The target was the small ribosomal subunit protein uS9. The binding site spanned the face of a β-sheet, the neighbouring N-terminal tail and a helical stretch near the C-terminus.

Target sequence: MSEEQKLVISSARRKTARATCYIYAGKGRVFVNNVPIELIPIEMVRLKIMEPLLLAGNDIRSKIDAKIITYGGGIMGQADAARMALARALVKFTGSKELEKIYRAYDRTMLAGDPRQTESEKWMRYSARRWRQKSYR

Starting nanobody (VHH): QVQLVESGGGMVQPGGSLRLSCAASGFNIEYARLSWVRRAPGKGPEWVSTIISIIMYIRYADSVKGRFTISRDNAKNTLYLQMNSLKPEDTALYYCAADDHLRWEEHWGQGTQVTVSS

The predicted pose of the binder on its target:
């Protein structure tokens, strides 16, 4: 990934399950826990996580790569969390109000609030500021 | 239990080199945003460099570009900082920090001292 390449990191939670999605410019390659999304063996899991991609369409998908990691909870909770993280990442990466409306109309829980802060180089400088801010007011 | 332990600091003359290590235990560095941050005497913290292993995302502060190289060894669960062409202004306590993207936890080491003096 080049130094100047845009990166969006989004996260989501479903019950005790968590997911983090990294999205950047690419060629439509999407991985979940290092498995290509189309090769996920359980159909119900695969189709749920693919929903944001199918709704976005190939014009959007073909221009991005994404990696998703999941942790905790059960298998369907992880699928829900991964779907939410991917949907949020796609909306943030594209800046598309139209895509946001499509996702909200389909399932308003797809864009539930991100429990972590927006991801960019800001975390690096934000961590340095957090040391200064530990002497809080 | 999570732990980050820095090592490899010491005294070196200007123009010299040092390699810092940060050994992690209790979490997998591959799924973390890992950073080096330094604190010079009498100054606040300054971000140095960041790596996200899973996507090979690497960034440096302008003050160290071309002189410092961040890297990691996922098998040893260890983060590194190769520091070349060291200057007196690089003198600081160097910390490693982790933002674990898998478990959503933040960790800091206790630091290793680097002193560059003639």

All structures and binding outcomes described here were predicted by a model, not measured. Residues are numbered sequentially along each chain, not by an antibody scheme.

In the starting design, CDR3 lay against the target's sheet around R18, T20 and Y71, while CDR2 covered target L7 and Y22 and reached the tail. Several framework residues met target W131 in the helical stretch. Each variant was made from, and compared with, the best design so far.

## Variant 1: R103W

R103W in CDR3 was predicted to weaken binding greatly. The arginine had packed against target Y71 and hydrogen-bonded to it, with a backbone hydrogen bond to target R18 as well. The variant could not be placed reliably, perhaps because a rigid indole cannot reproduce arginine's flexible reach and polar tip.

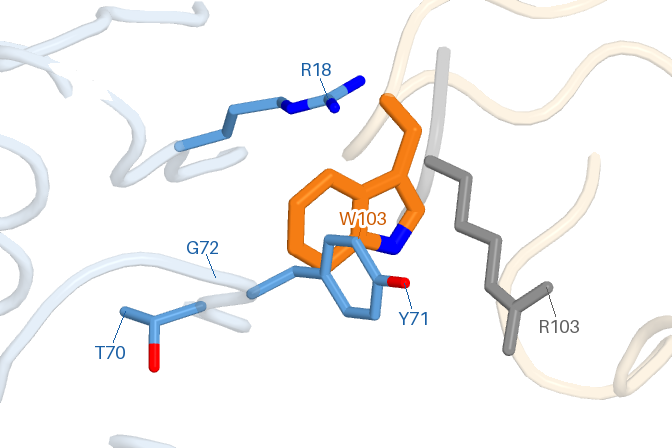
R103W is overlaid on the earlier design's pose, with the old side chain gray, the new one orange and target R18, T70, Y71 and G72 blue. In every panel, a dashed line is a polar contact in that particular model; the discussion ignores those that don't recur across predictions.

## Variant 2: E106Q

Computed binding stayed about level with E106Q in CDR3, and the substitution was not kept. A salt bridge to target R130 gave way to a glancing contact with target K134. Elsewhere, binder R33 and Y57 gained contacts with target M124 and E121 respectively, while binder W104 lost target R116. The salt bridge was apparently either minor or compensated.

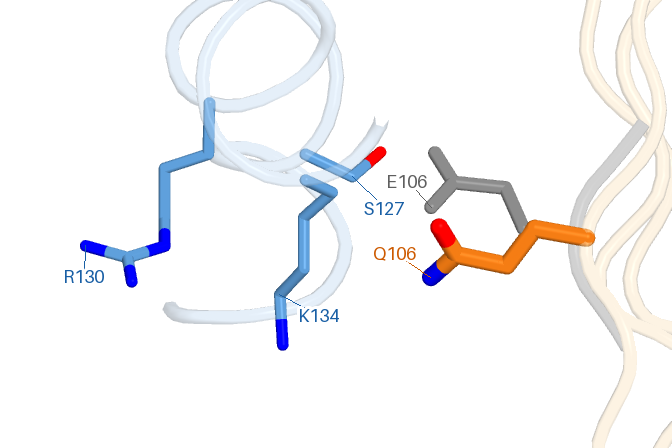
E106Q is shown with target S127, R130 and K134.

## Variant 3: L102Y

With L102Y in CDR3, the nanobody was predicted to bind far more weakly. Leucine had rested against target I69 and Y71, and tyrosine yielded no dependable pose. This hydrophobic patch may lack room for a longer, hydroxyl-tipped ring.

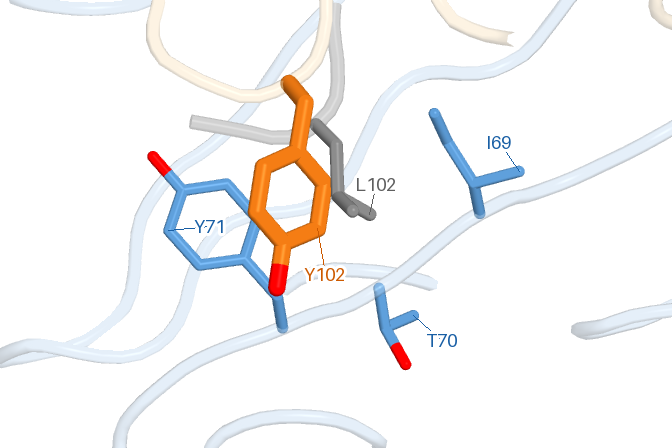
L102Y appears beside target I69, T70 and Y71.

## Variant 4: T50R

T50R in CDR2 was expected to reduce affinity sharply. Threonine had made no consistent target contact, so no lost interaction explained the result, and the variant's placement was uncertain. A long, charged side chain may have crowded the interface or disturbed the binder's own loops.

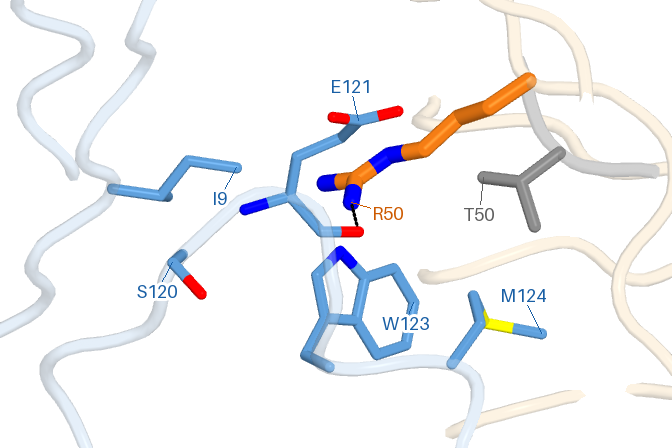
T50R is drawn with target I9, S120, E121, W123 and M124.

## Variant 5: W104Y

Computed binding fell steeply with W104Y in CDR3. Tryptophan had spread across target S11, A12, R13, R18, P115 and R116 and hydrogen-bonded to target T20. No reliable complex emerged with tyrosine, suggesting that the breadth of the indole mattered beyond its being aromatic.

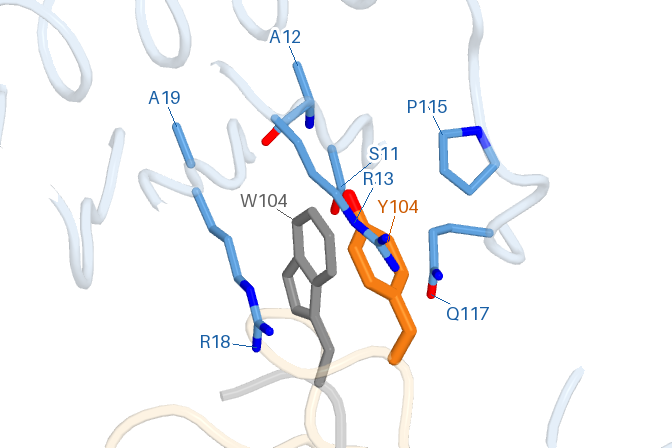
W104Y is shown among target S11, A12, R13, R18 and P115.

## Variant 6: I54M

I54M in CDR2 made little difference to predicted binding and was set aside. Packing moved from target Y22 to target K67 and I69, while the backbone hydrogen bond to K67 survived. Binder K65 also lost its salt bridge to target E3. The position seemed able to accept a differently shaped nonpolar side chain.

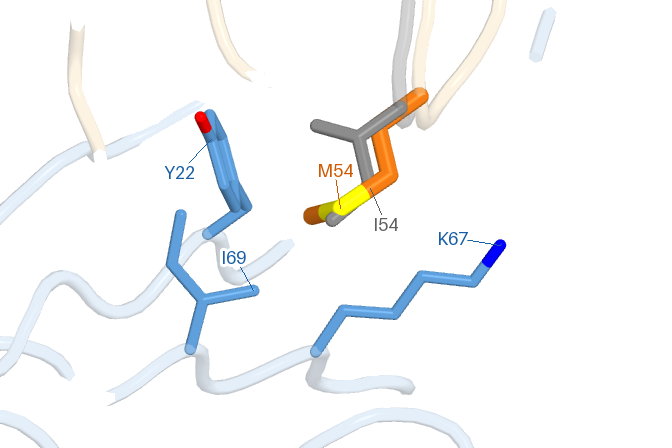
I54M appears with target Y22, K67 and I69.

## Variant 7: I54D

At the same position, I54D was predicted to weaken binding severely. Isoleucine had supplied packing against target Y22 and the backbone bond to target K67, whereas aspartate left the pose unresolved. A short carboxylate offers little nonpolar surface and is costly to strip of water, which may have outweighed any attraction to the lysine.

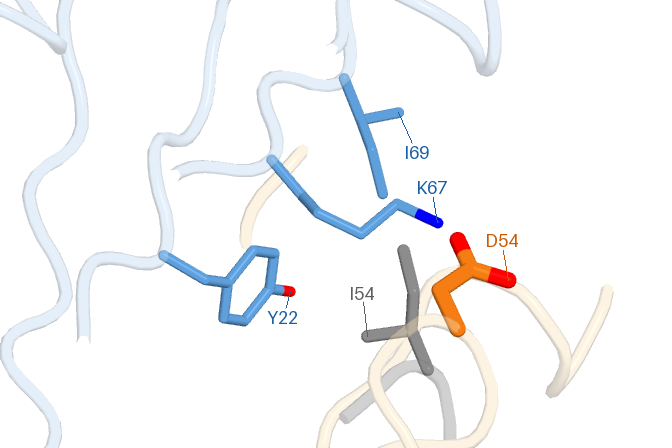
I54D is drawn beside target Y22, K67 and I69.

## Variant 8: S35T

Expected affinity was essentially unchanged by S35T in CDR1, so the starting design remained the best so far. Serine had touched target W123, while threonine made no lasting contact. That interaction probably contributed little.

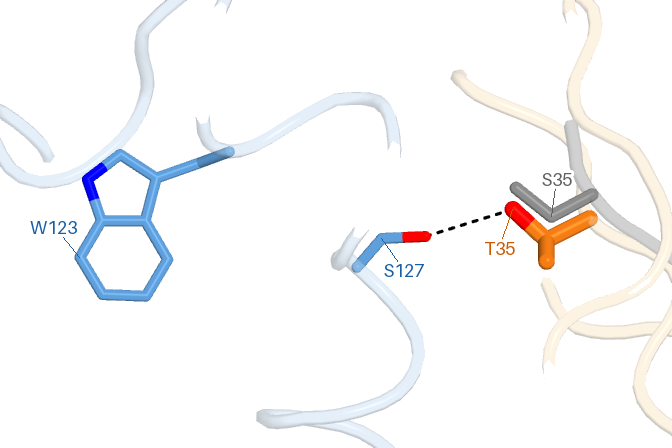
S35T is shown with target W123 and S127.

## Variant 9: D99Y

D99Y in CDR3 was predicted to strengthen binding and was carried forward. Aspartate had formed a salt bridge with target R116 and packed against target W123. Tyrosine had no steady partner, and binder W104 also lost its contact with R116, so the contacts did not explain the gain. Removing a partly buried charge or supporting the loop's shape were both possible reasons.

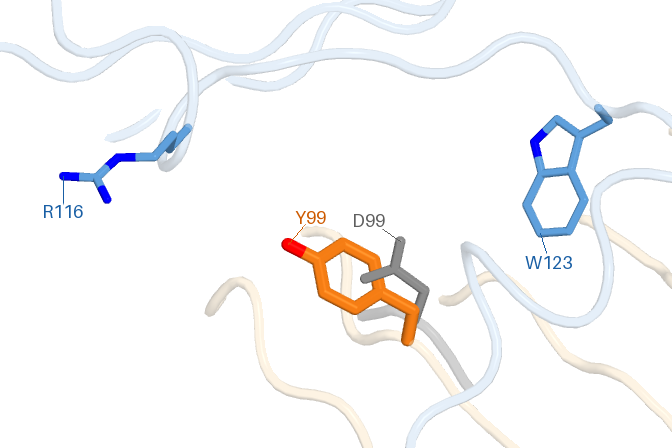
D99Y appears with target R116 and W123.

## Variant 10: W104E

Added to the D99Y design, W104E in CDR3 drove computed binding far down. Glutamate formed a salt bridge with target R13 but gave up the packing across target S11, A12, R13 and R18 and the hydrogen bond to target T20. Neighbouring binder R103 also lost its hydrogen bond and packing with target Y71. Together with W104Y, this suggested that tryptophan anchored the loop in a way that neither a smaller ring nor a complementary charge could.

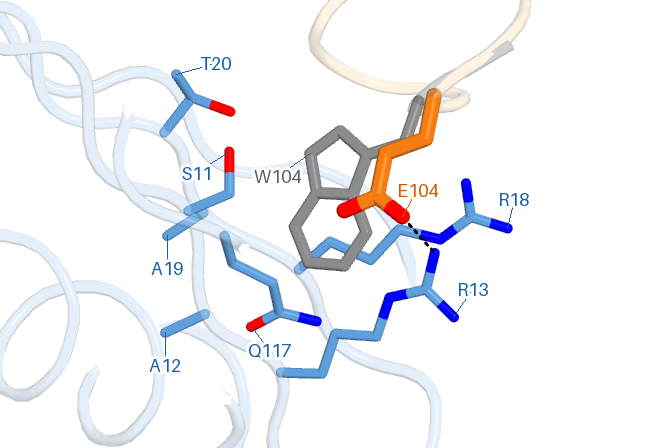
W104E is shown among target S11, A12, R13, R18 and T20.

## Variant 11: R59N

The CDR2 variant R59N was predicted to bind about as tightly as the best design so far and was not adopted. Arginine had hydrogen-bonded to the backbone of target S2, E3 and Q5, while asparagine retained only the packing against E3. Bonds to an exposed, probably mobile tail may be worth little, since water competes for them.

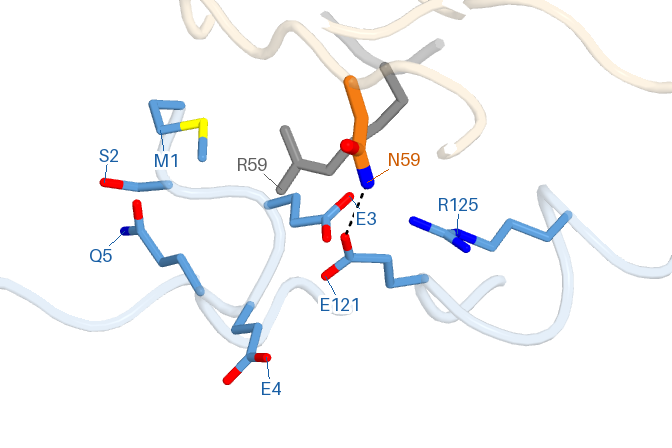
R59N is drawn with target M1 through Q5, E121 and R125.

## Variant 12: R33W

A large drop in computed binding followed R33W in CDR1. Arginine had lain against target W123, but tryptophan gave no trustworthy pose. The bulky, rigid ring may not have fitted against the helical stretch, even with an aromatic partner nearby.

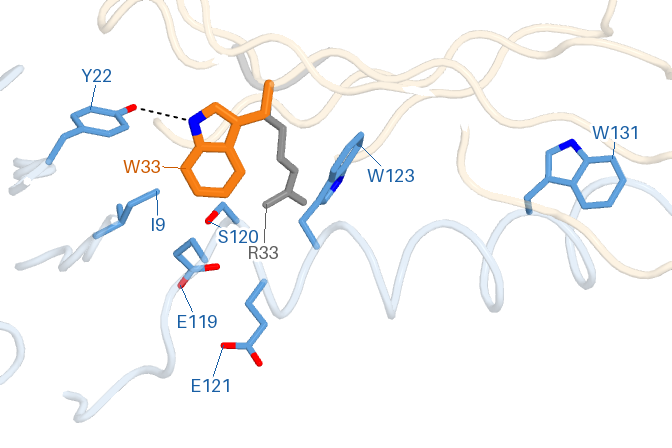
R33W appears among target I9, Y22, E119, W123 and W131.

## Variant 13: E106L

E106L in CDR3 left predicted binding roughly where it was and was not retained. In the D99Y design, glutamate had no persistent target contact, and leucine added packing against target K134. As with E106Q, removing the charge seemed to matter little.

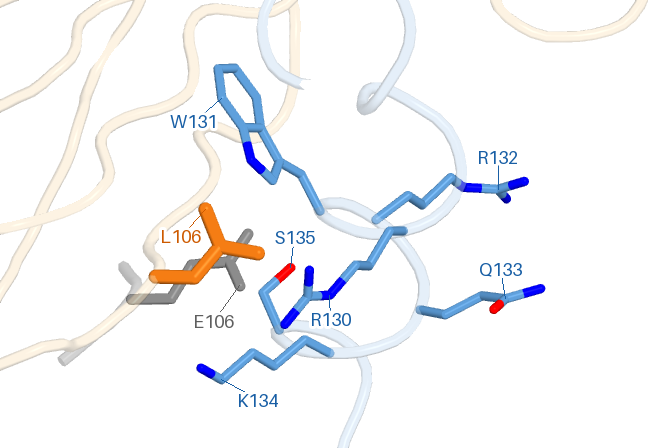
E106L is shown alongside target R130 through S135.

## Variant 14: Y31M

Y31M in CDR1 was expected to reduce affinity. Both side chains packed against target I69, so a change of partner did not account for the loss. A flat ring may have covered the isoleucine better than a flexible methionine did.

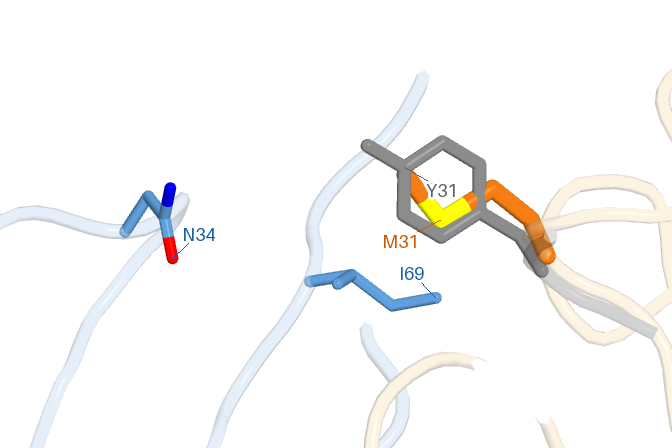
Y31M is drawn with target N34 and I69.

## Variant 15: I55V

With I55V in CDR2, the nanobody was predicted to bind more tightly, and the substitution joined D99Y in the best design so far. Valine kept isoleucine's contacts with target L7, Y22 and Y24 and added target M1. In the framework, binder V37 gained packing against target W131. Trimming one carbon while keeping a branched hydrophobic shape may have let the surfaces settle together more closely.

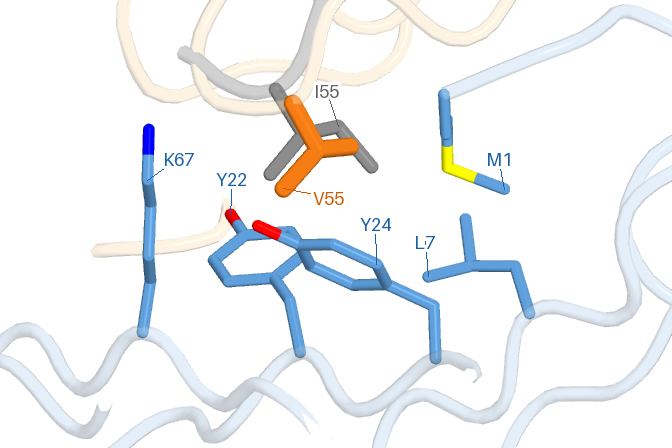
I55V appears among target M1, L7, Y22, Y24 and K67.

## Variant 16: L102I

Computed binding went down with L102I in CDR3. Isoleucine held on to target Y71 but lost target I69, and binder R103 lost its hydrogen bond to Y71. Farther away, binder R39 gained packing against target W131, while binder R33 came near the like charge of target R130. Given the L102Y result too, the patch appeared to prefer leucine's particular shape.

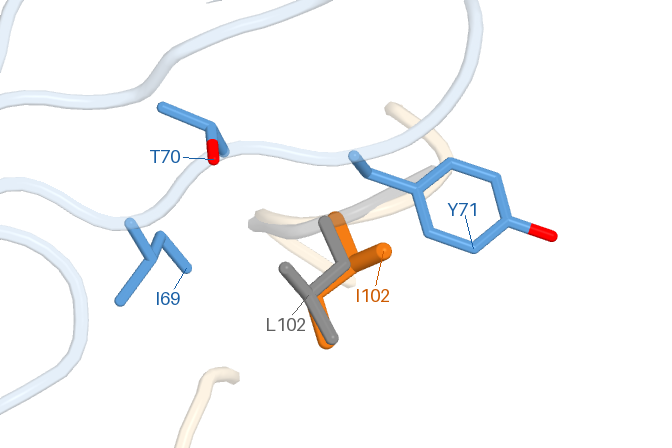
L102I is shown beside target I69, T70 and Y71.

## Variant 17: R33E

R33E in CDR1 was expected to enhance affinity and was kept alongside D99Y and I55V. In the preceding best design, arginine had formed a salt bridge with target E119 and packed against target M124. Glutamate preserved only the packing. Binder Y57 also lost contact with target E121 and M124, and binder R59 lost a salt bridge to E121.

These losses did not explain the improvement. The target's C-terminal region is rich in arginine and lysine and may have favored an acidic neighbour overall. R33W had suggested that removing the positive charge was not enough, at least with a bulky replacement.

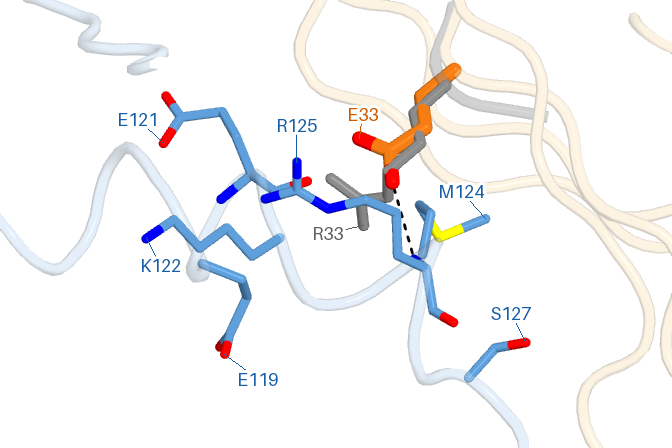
R33E is drawn with target E119, E121, K122, M124 and R125.

## Variant 18: I54E

I54E in CDR2 was predicted to weaken binding greatly and was not kept. Glutamate retained the packing against target Y22 and K67 and the backbone hydrogen bond to K67, so the contacts offered no explanation. With methionine tolerated and both acids heavily penalized, the likely cost was placing a carboxylate against a largely nonpolar surface.

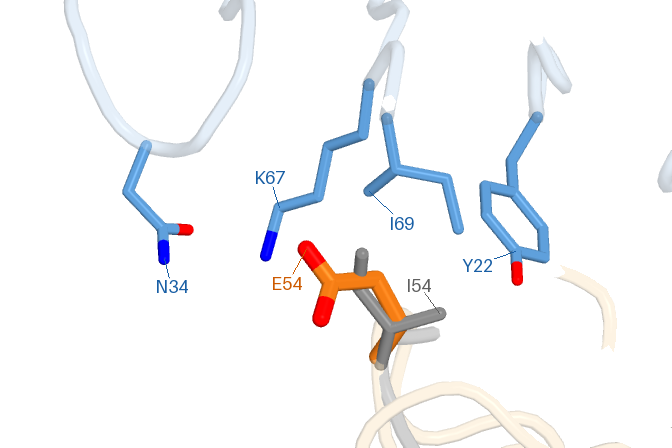
I54E appears with target Y22, N34, K67 and I69.

## The best design and what the target favors

The best design overall carried R33E, I55V and D99Y. It was predicted to bind far more tightly than the starting design, and its interface was modelled with confidence.

Final sequence: QVQLVESGGGMVQPGGSLRLSCAASGFNIEYAELSWVRRAPGKGPEWVSTIISIVMYIRYADSVKGRFTISRDNAKNTLYLQMNSLKPEDTALYYCAAYDHLRWEEHWGQGTQVTVSS

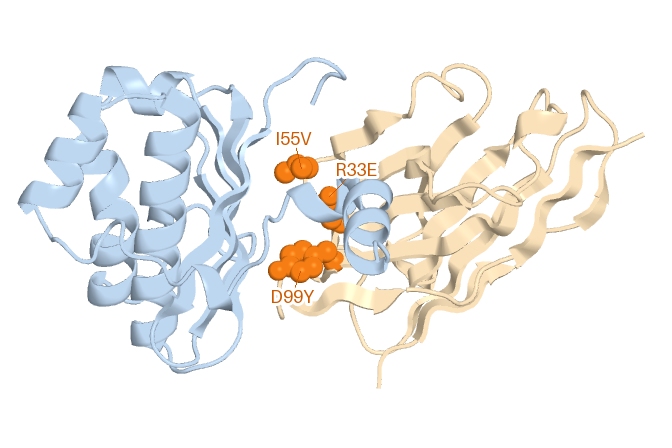
The whole final complex is shown with the target pale blue, the binder pale orange and the side chains changed by R33E, I55V and D99Y as orange spheres.

The predictions favored a close fit between CDR3 and the target's sheet. That meant a broad indole at binder position 104 over target S11 to R13 and R18, arginine at 103 against target Y71, and leucine at 102 spanning target I69 and Y71. Every replacement tried at these positions lowered computed binding. Binder H101 hydrogen-bonded to target T20 and Y22 but was never varied.

Beside this core, the predictions favored hydrophobic packing: isoleucine or methionine at binder position 54, a compact valine at 55 against target L7, Y22 and Y24, and tyrosine over methionine at 31. They also preferred glutamate at binder position 33 and tyrosine at 99, although direct contacts explained neither preference. Binder positions 35, 59 and 106 tolerated the substitutions tried.

The changes to avoid, by these predictions, were acids at binder positions 54 and 104, a smaller ring at 104, bulky rings at 33, 102 and 103, and arginine at 50. Salt bridges were a poor guide to predicted affinity, and preserving the packing across the sheet appeared to matter more.